Side-chain swaps in a minibinder against a bacterial polyketide cyclase

The starting design was a largely helical minibinder of 68 residues, modelled with its third and fourth helices against a bacterial polyketide cyclase and its C-terminal tail reaching into an aromatic pocket. All structures and binding effects described here were computed rather than measured.

Target sequence: MSGHVDNEILIDAPLELVWRMTNDVPSWPDLFDEYAEATVLEERDGTVYFRLALHPDADGKVWSWVSARTPDETTHTVRSHRVETGVFKYMSIFWEYLPADAGVRMRWVQDFEMKPGLPVDDATMTARMNGNTRRQLELIKGKVEAAARDRSAVR

Starting design: MTLEEKFEAYLGKLDEGYQALIRKFFEENPAARRRFLRMFQEALDKGDTDEAAELFPEFIEILHMASL

A model of the two together, with the target as the first chain:
């Protein structure tokens, strides 16, 4: 087991709102701060194939890749993986949404291996991924909770 | 040329934004710097300058990965 990241956060919002907002792939550029674009390419047998693109780097290069995700609303889980693996031998992602007394505990797991012969090992990548993931979870929490308050205020 | 001088020569061929990104990461992660330089030295010792050069775009790609 080469790389494993497992983070969770409590989101003070109804489960259906957390689920809808976090599963709306085309809205991900507004939900995360890492992506300039998130485009659904195909949906087949409950699986969504989509392209994520980062913001252009200092040279104007846009880094992008295709992933696949399969939401299961009966278990409130999502399993996904990179289709275009790039530097990864594989990258697998699991999202789990657990009801809590005051909201939803959203859990985000990454399991991966780096391809051999790369100048970064799994331990360094695990630490980097963990930091990035926690930062994204805090952003998601803030946005979903704000939406929940707006929904309540309109009511 | 010393290993450090060769490293700087290869690094200097990259666009300035990538040079800064790599330097900042190595400053923050000394173990990653040591690993990169070891691999760079090993490629040069084999006379495989293509392998040595390939480490840089591979590292740049690694540094542009996101949470998903």
């Amino acid at each position: 087991m080469s790389g494993h990241v497992d983070n969770e956060i409590l989101i003070d919002a109804p489960l259906e709102l957390v689920w809808r907002m976090t599963n709306d792939v085309p809205s991900w550029p507004d939900l995360f701060d890492e992506y300039a674009e998130a485009t659904v390419l195909e949906e087949r047998d409950g699986t969504v194939y989509f392209r994520l693109a980062l913001h252009p780097d200092a040279d104007g290069k846009v880094w992008s890749w295709v992933s696949a995700r399969t939401p299961d609303e009966t278990t409130h889980t999502v399993r996904s993986h990179r289709v275009e693996t790039g530097v990864f031998k594989y990258m697998s992602i699991f999202w789990e949404y657990l009801p809590a007394d005051a909201g939803v505990r959203m859990r985000w797991v990454q399991d991966f291996e780096m391809k051999p012969g790369l100048p970064v090992d799994d331990a360094t990548m695990t630490a980097r991924m963990n930091g990035n993931t926690r930062r994204q979870l805090e952003l998601i929490k803030g946005k979903v909770e704000a939406a929940a308050r707006d929904r309540s205020a309109v009511r | 040329m010393t290993l450090e001088e060769k490293f700087e020569a290869y690094l200097g061929k990259l666009d300035e934004g990538y040079q800064a990104l790599i330097r900042k990461f190595f400053e923050e992660n000394p173990a990653a710097r040591r690993r990169f330089l070891r691999m760079f030295q090993e490629a040069l010792d084999k006379g495989d300058t293509d392998e040595a050069a390939e480490l840089f775009p591979e590292f740049i790609e690694i540094l542009h990965m996101a949470s998903l």

Binder residues R35, F36, M39, L55, E58, F59 and I62 gathered around the target loop from G117 to D121. Binder I60, E61 and H64 lay against target W63, while binder D15 and Y18 faced the acidic loop carrying target D57 and D59. In the tail, S67 hydrogen-bonded to target E34 and Q110, and L68 sat in a pocket lined by target W28, F32, Y35, L52, I93, W95 and W108.

When I60->Q was introduced in trial 1, the predicted complex was weaker. Isoleucine in the binder's fourth helix had rested against target W63, which glutamine only grazed. A polar amide probably covered the indole ring less well than a branched hydrocarbon, and a new contact between binder F25 and target V120 did not compensate. I60 was retained.

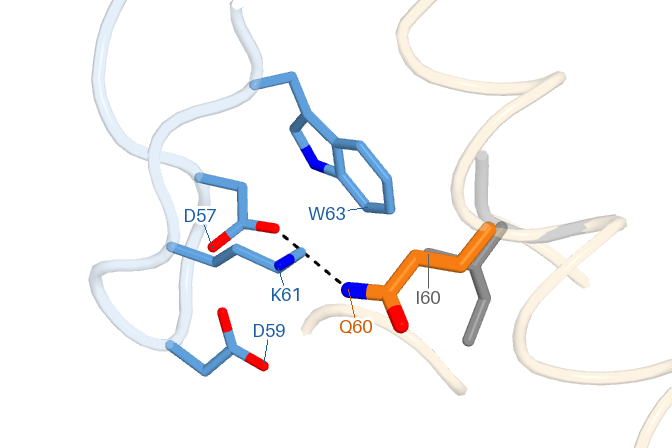
I60->Q, with the old side chain in gray, the new one in orange, and target D57, D59, K61 and W63 in blue. Throughout, dashed lines are the polar contacts of just the one model drawn; the text goes by what most predictions agree on, which may be fewer bonds.

With R35->K made in trial 2, predicted binding stayed about level. Arginine in the third helix had hydrogen-bonded to the backbone of target L118 and touched P119, V120 and D121. Lysine kept the positive charge but touched only P119. The reduced contact did not explain the even result, and the swap was not carried forward.

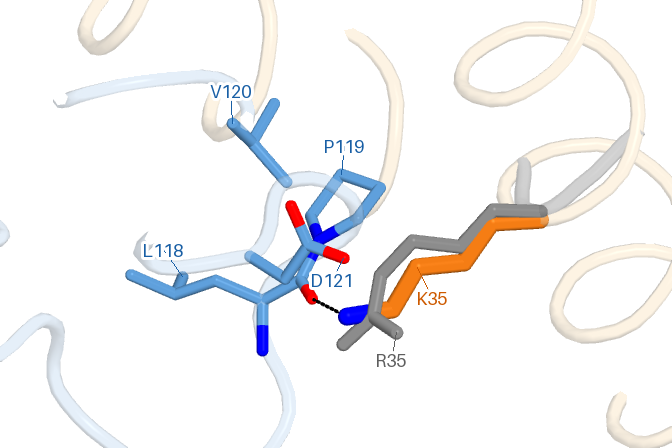
R35->K beside target L118, P119, V120 and D121.

Following L68->Q in trial 3, the binder was predicted to bind about as strongly as before. The terminal glutamine gave up contact with target F32 and W95 but met the rest of the pocket and kept the backbone hydrogen bonds to Y35 and R82. Those bonds need no particular side chain, which may explain the tolerance. Leucine stayed.

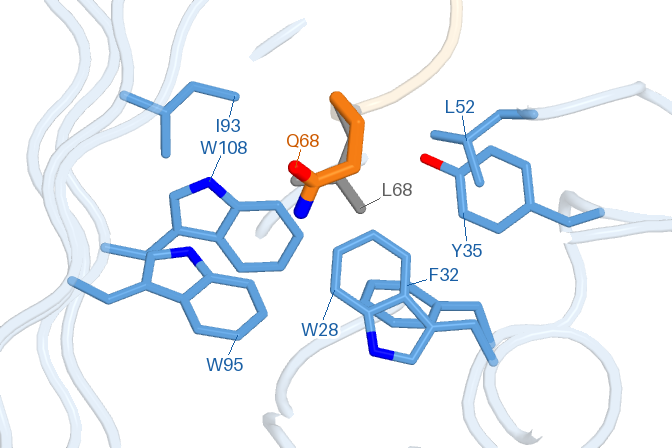
L68->Q among target W28, F32, Y35, L52, I93, W95 and W108.

For I60->V in trial 4, computed binding moved in neither direction. Valine still lay against target W63, although binder R35 lost its contact with target P119. Together with the glutamine result, this suggested that W63 favored a nonpolar partner and could accept a slightly smaller one. The swap was not kept.

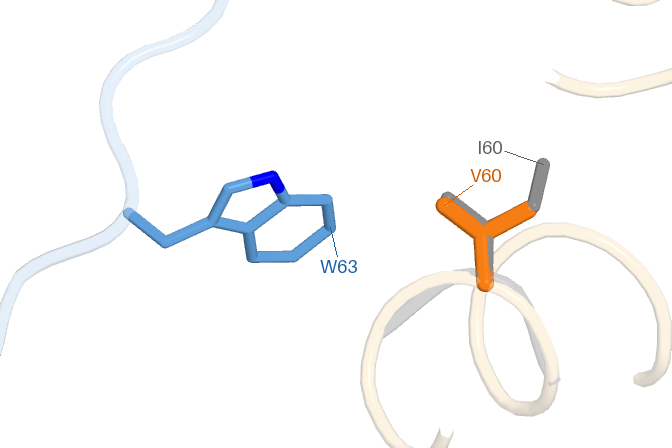
I60->V next to target W63.

Against the best design so far, still the starting sequence, the L68->F variant of trial 5 roughly tied on predicted affinity. The ring reached target F50 and S80 but no longer pressed against F32 or Y35, and a backbone hydrogen bond shifted from target R82 to W65. The pocket seemed to accommodate the extra bulk by trading contacts, and leucine was retained.

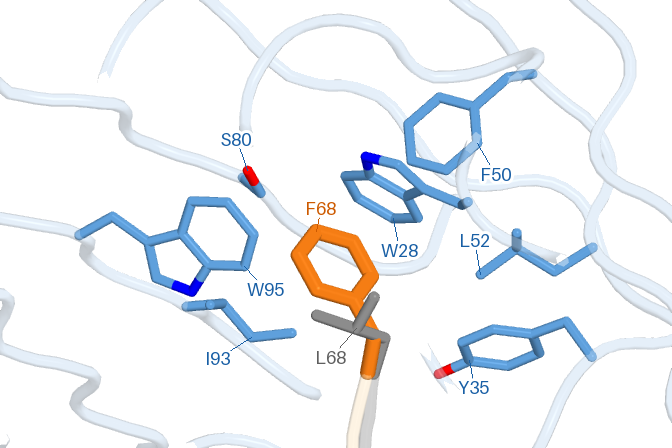
L68->F among target W28, Y35, F50, L52, S80, I93 and W95.

When L68->N was introduced in trial 6, the modelled complex was about as tight as before. Asparagine touched only target W28, Y35 and W108 in the pocket, but hydrogen-bonded to Y35 and kept the backbone bond to R82. Neighboring binder S67 exchanged its bonds to target E34 for bonds to N132 and T133. New polar contacts may have offset the lost hydrophobic ones. The design was left unchanged.

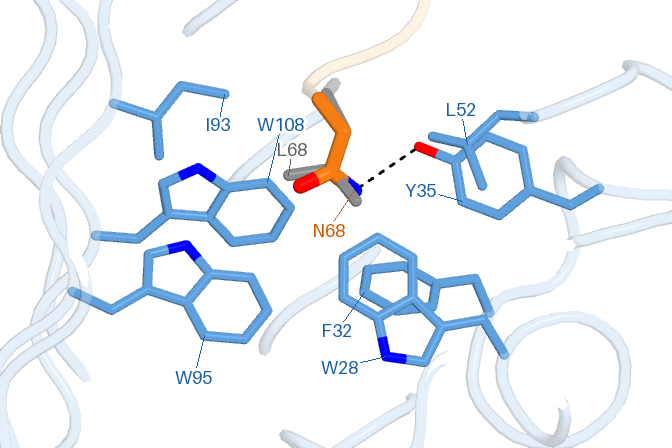
L68->N with target W28, F32, Y35, L52, I93, W95 and W108.

With Q41->E made in trial 7, predicted binding stayed put. Neither residue at this third-helix position made lasting contact with the target, so the added charge probably had little to act on. Binder S67 picked up a contact with target N132 without evident benefit, and Q41 remained.

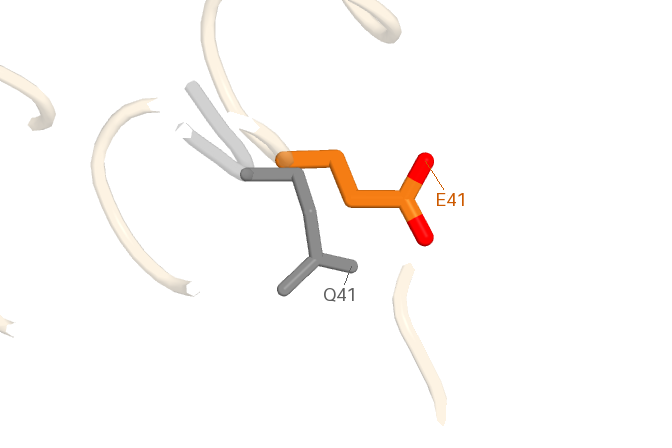
Q41->E on the binder, with no target residue near enough to be drawn.

Following I62->E in trial 8, the binder was predicted to bind more strongly. Isoleucine in the fourth helix had sat among target V87, M114, L118, P119, V120 and M125. Glutamate lost P119 and M125, kept the others and hydrogen-bonded to the V120 backbone. Binder R35 also traded its nonpolar contacts with target P119 and V120 for a bond to the P119 backbone. Despite its hydrophobic side chains, this loop apparently rewarded polar partners for its main chain. E62 was carried forward.

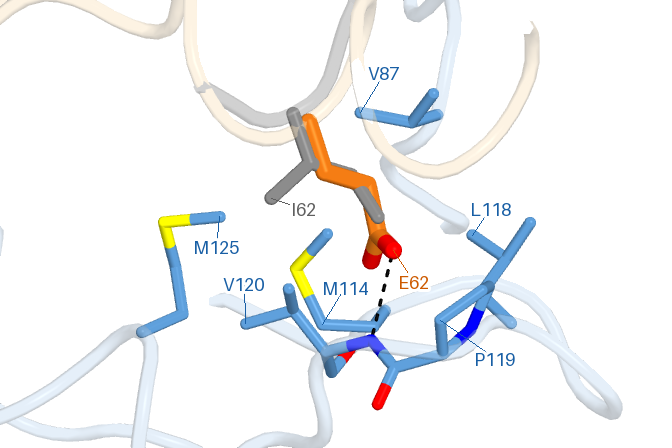
I62->E among target V87, M114, L118, P119, V120 and M125.

For A32->R/L63->R in trial 9, predicted binding moved sharply downward. Binder A32 had only brushed target T124, and L63 in the fourth helix had hydrogen-bonded through its backbone to target R128. The variant could not be placed reliably on the target, so its contacts were unknown. Crowding or repulsion near R128 was plausible, but neither arginine could be blamed individually. Both were dropped.

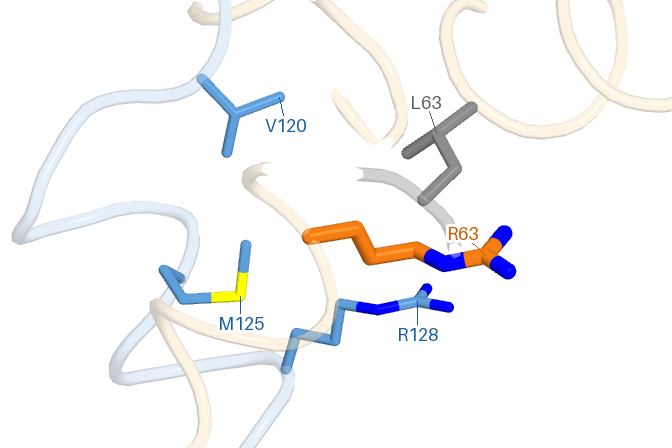
L63->R near target V120, M125 and R128, with the variant laid onto the earlier design's pose.

Against the best design so far, the A66->L variant of trial 10 lost on predicted affinity. Alanine in the tail had fitted against target E34 and Y35, whereas leucine lay against R128 and N132. Binder S67 lost its backbone bonds to target E34 and Q110, and binder M65 left target M125 for W63 and W65. The larger side chain seemed to push the tail out of position, and alanine was kept.

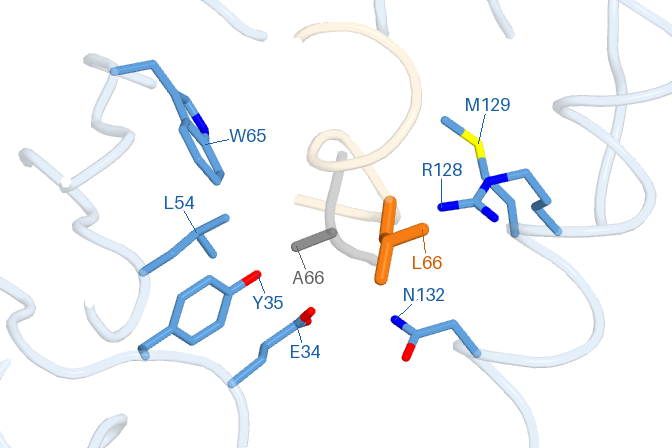
A66->L with target E34, Y35, L54, W65, R128, M129 and N132.

When E62->D was introduced in trial 11, the predicted strength of the complex was essentially no different. The shorter acid no longer reached target V87 or M114 but still touched L118 and V120 and bonded to the V120 backbone, while binder E58 gained contact with target P119. This supported the inference that the hydrogen bond mattered more here than the extent of nonpolar contact. Glutamate stayed.

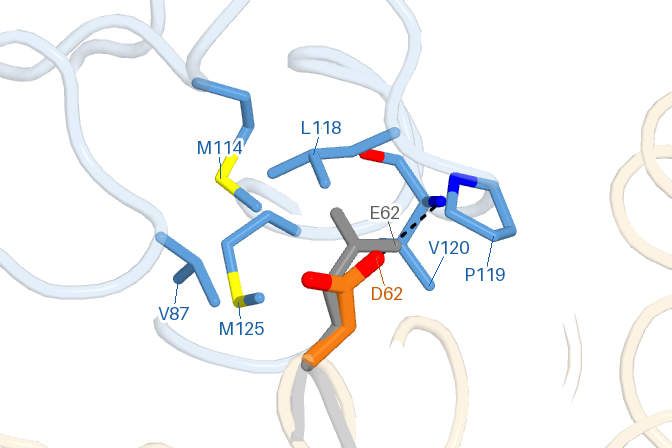
E62->D among target V87, M114, L118, P119, V120 and M125.

With R35->K made in trial 12, this time alongside E62, predicted binding went down. Arginine now bonded to the backbones of both target L118 and P119 and touched D121. Lysine bonded only to L118 and rested against P119. The swap had been neutral in trial 2, so arginine's branched guanidinium group may have become valuable only once it bridged neighboring backbone sites. R35 was retained.

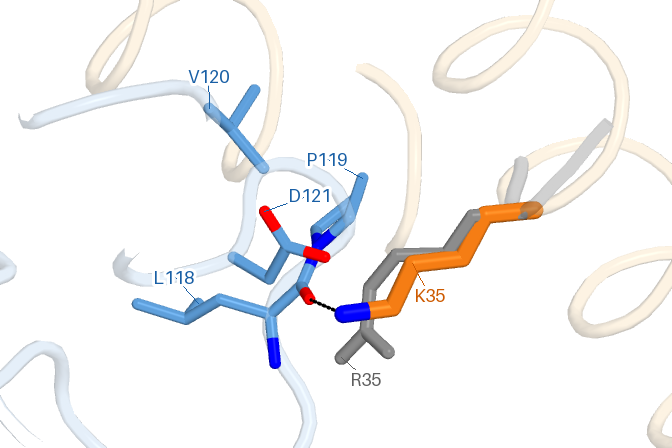
R35->K in the E62 design, beside target L118, P119, V120 and D121.

Following S67->L/L68->F in trial 13, the binder was expected to bind more weakly. L67 touched target E34, W108, N132, T133 and Q136 but lacked the hydrogen bonds to E34 and Q110. F68 stayed in the pocket, with a backbone bond moving from target Y35 to W65. Because L68->F alone had been neutral, the loss of serine was the likelier cause, although that comparison came from an earlier design. Neither swap was kept.

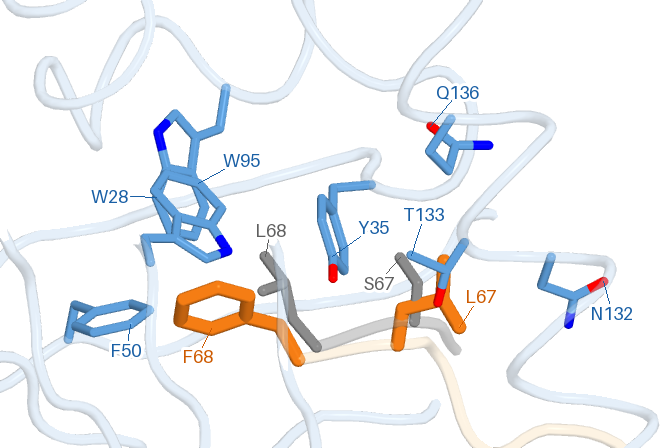
S67->L/L68->F with target W28, Y35, F50, W95, N132, T133 and Q136.

For D15->S in trial 14, the direction of predicted binding was upward. Aspartate in this binder loop had placed its negative charge close to that of target D59. Serine hydrogen-bonded to D59 instead, so a small neutral donor probably turned a repulsion into an attraction. S15 joined E62 in the best design so far.

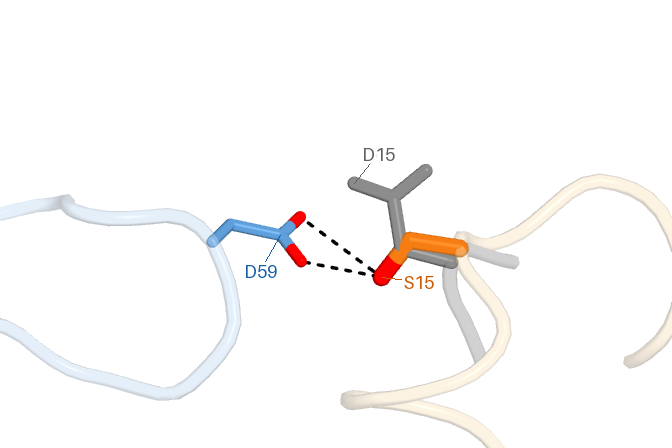
D15->S next to target D59.

Against that design, the M39->F/S67->Q variant of trial 15 lost on modelled affinity. Phenylalanine in the third helix met target G117, L118 and P119, just as methionine had. Glutamine in the tail touched target W108, M129 and N132 but forfeited the bonds to E34 and Q110, while binder L68 lost target L52 and gained a backbone bond to W65. The contacts again pointed to position 67, though neither swap was tested alone. Both were set aside.

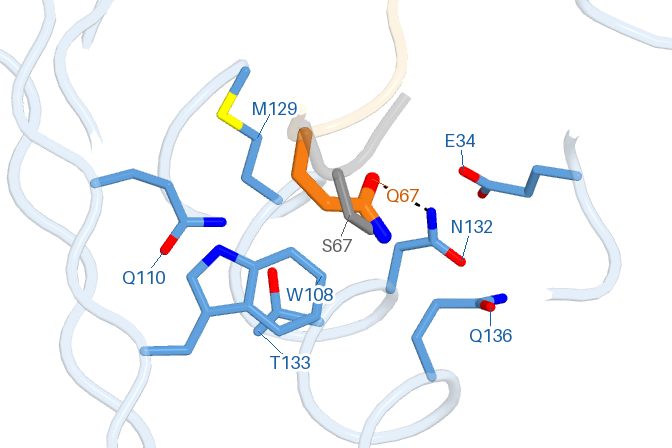
S67->Q with target E34, W108, Q110, M129, N132, T133 and Q136.

When M65->Q was introduced in trial 16, the predicted complex was tighter. By this stage, methionine in the binder's tail lay along target M125, R128 and M129. Glutamine sat against target V87 and F88 instead and hydrogen-bonded to R82. Its amide probably gave that arginine a better partner than methionine could, at a similar side-chain length. Q65 was carried forward.

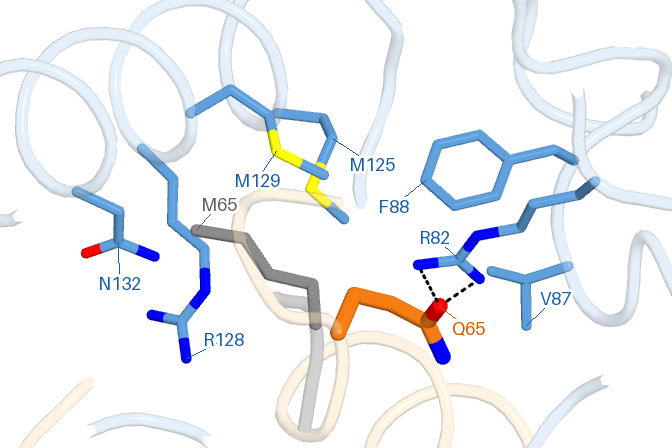
M65->Q with target R82, V87, F88, M125, R128, M129 and N132.

With E51->R/F59->V made in trial 17, predicted binding went up. Both positions lay in the fourth helix. E51 had made no persistent contact, whereas the longer arginine donated a hydrogen bond to the backbone of target G117. Valine preserved phenylalanine's contacts with target P119 and V120, and binder L63 settled against target R128. The new bond, the smaller side chain or both could have been responsible, and the swaps were kept together.

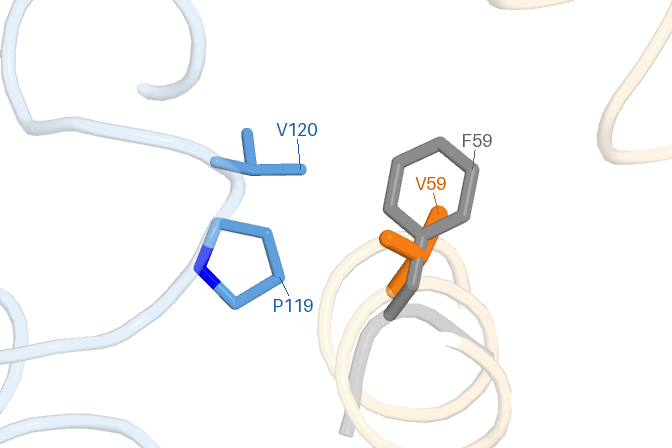
F59->V beside target P119 and V120.

Following E58->Y in trial 18, the binder was predicted to bind about as strongly as before. Tyrosine in the fourth helix touched target L118 and P119, as glutamate had, while binder V59 lost contact with target V120. The ring found no new partner, which may explain the even result, and E58 stayed.

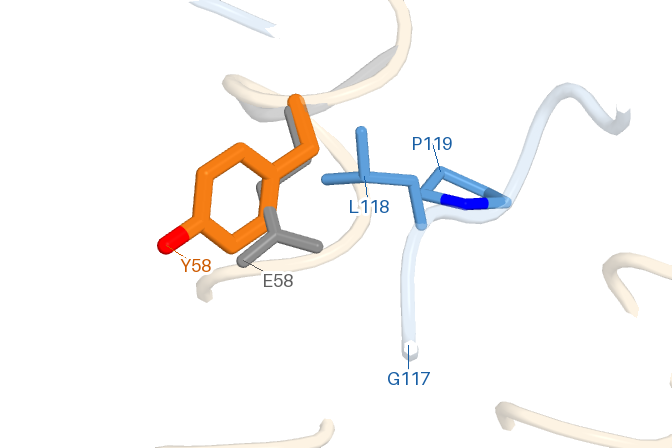
E58->Y beside target G117, L118 and P119.

The best design overall came from trial 17 and carried D15->S/E51->R/F59->V/I62->E/M65->Q. It ranked far above the starting design in predicted binding, and its interface was modelled with confidence.

Final design: MTLEEKFEAYLGKLSEGYQALIRKFFEENPAARRRFLRMFQEALDKGDTDRAAELFPEVIEELHQASL

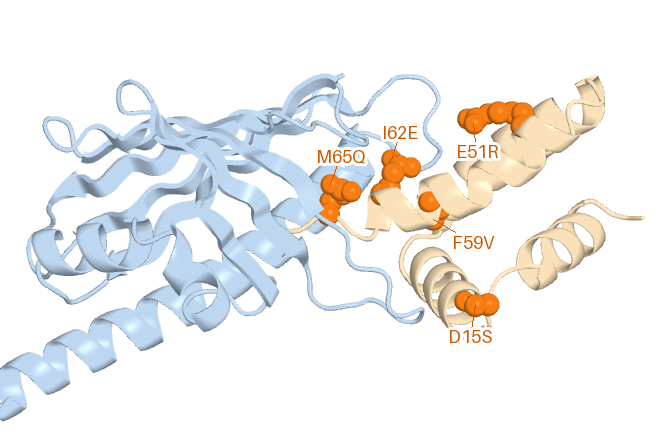
The final complex, with the target in pale blue, the binder in pale orange and the side chains that differ from the start as orange spheres.

Overall, the predictions favored a binder that hydrogen-bonded to the backbone of target G117 to V120 while covering the loop's nonpolar side chains. That meant an acid at binder position 62, either glutamate or aspartate, with arginine rather than lysine at 35. Arginine at 51 and valine at 59 were supported only as a pair. Binder F36, M39 and L55 supplied hydrophobic cover for target P119. Elsewhere, the predictions favored isoleucine or valine at binder position 60 against target W63, and a neutral donor such as serine at 15 facing target D59, near the bond from binder Y18 to target D57.

In the binder's tail, the predictions favored glutamine at 65 to engage target R82, a small residue at 66, and serine at 67 to bond with target E34 and Q110. Position 68 accepted leucine, phenylalanine, glutamine or asparagine despite its hydrophobic surroundings, and the swaps tried at 41 and 58 made little difference. The predictions argued against negative charge at 15, a polar amide at 60, bulk at 66 and probably at 67, and arginines placed together at 32 and 63.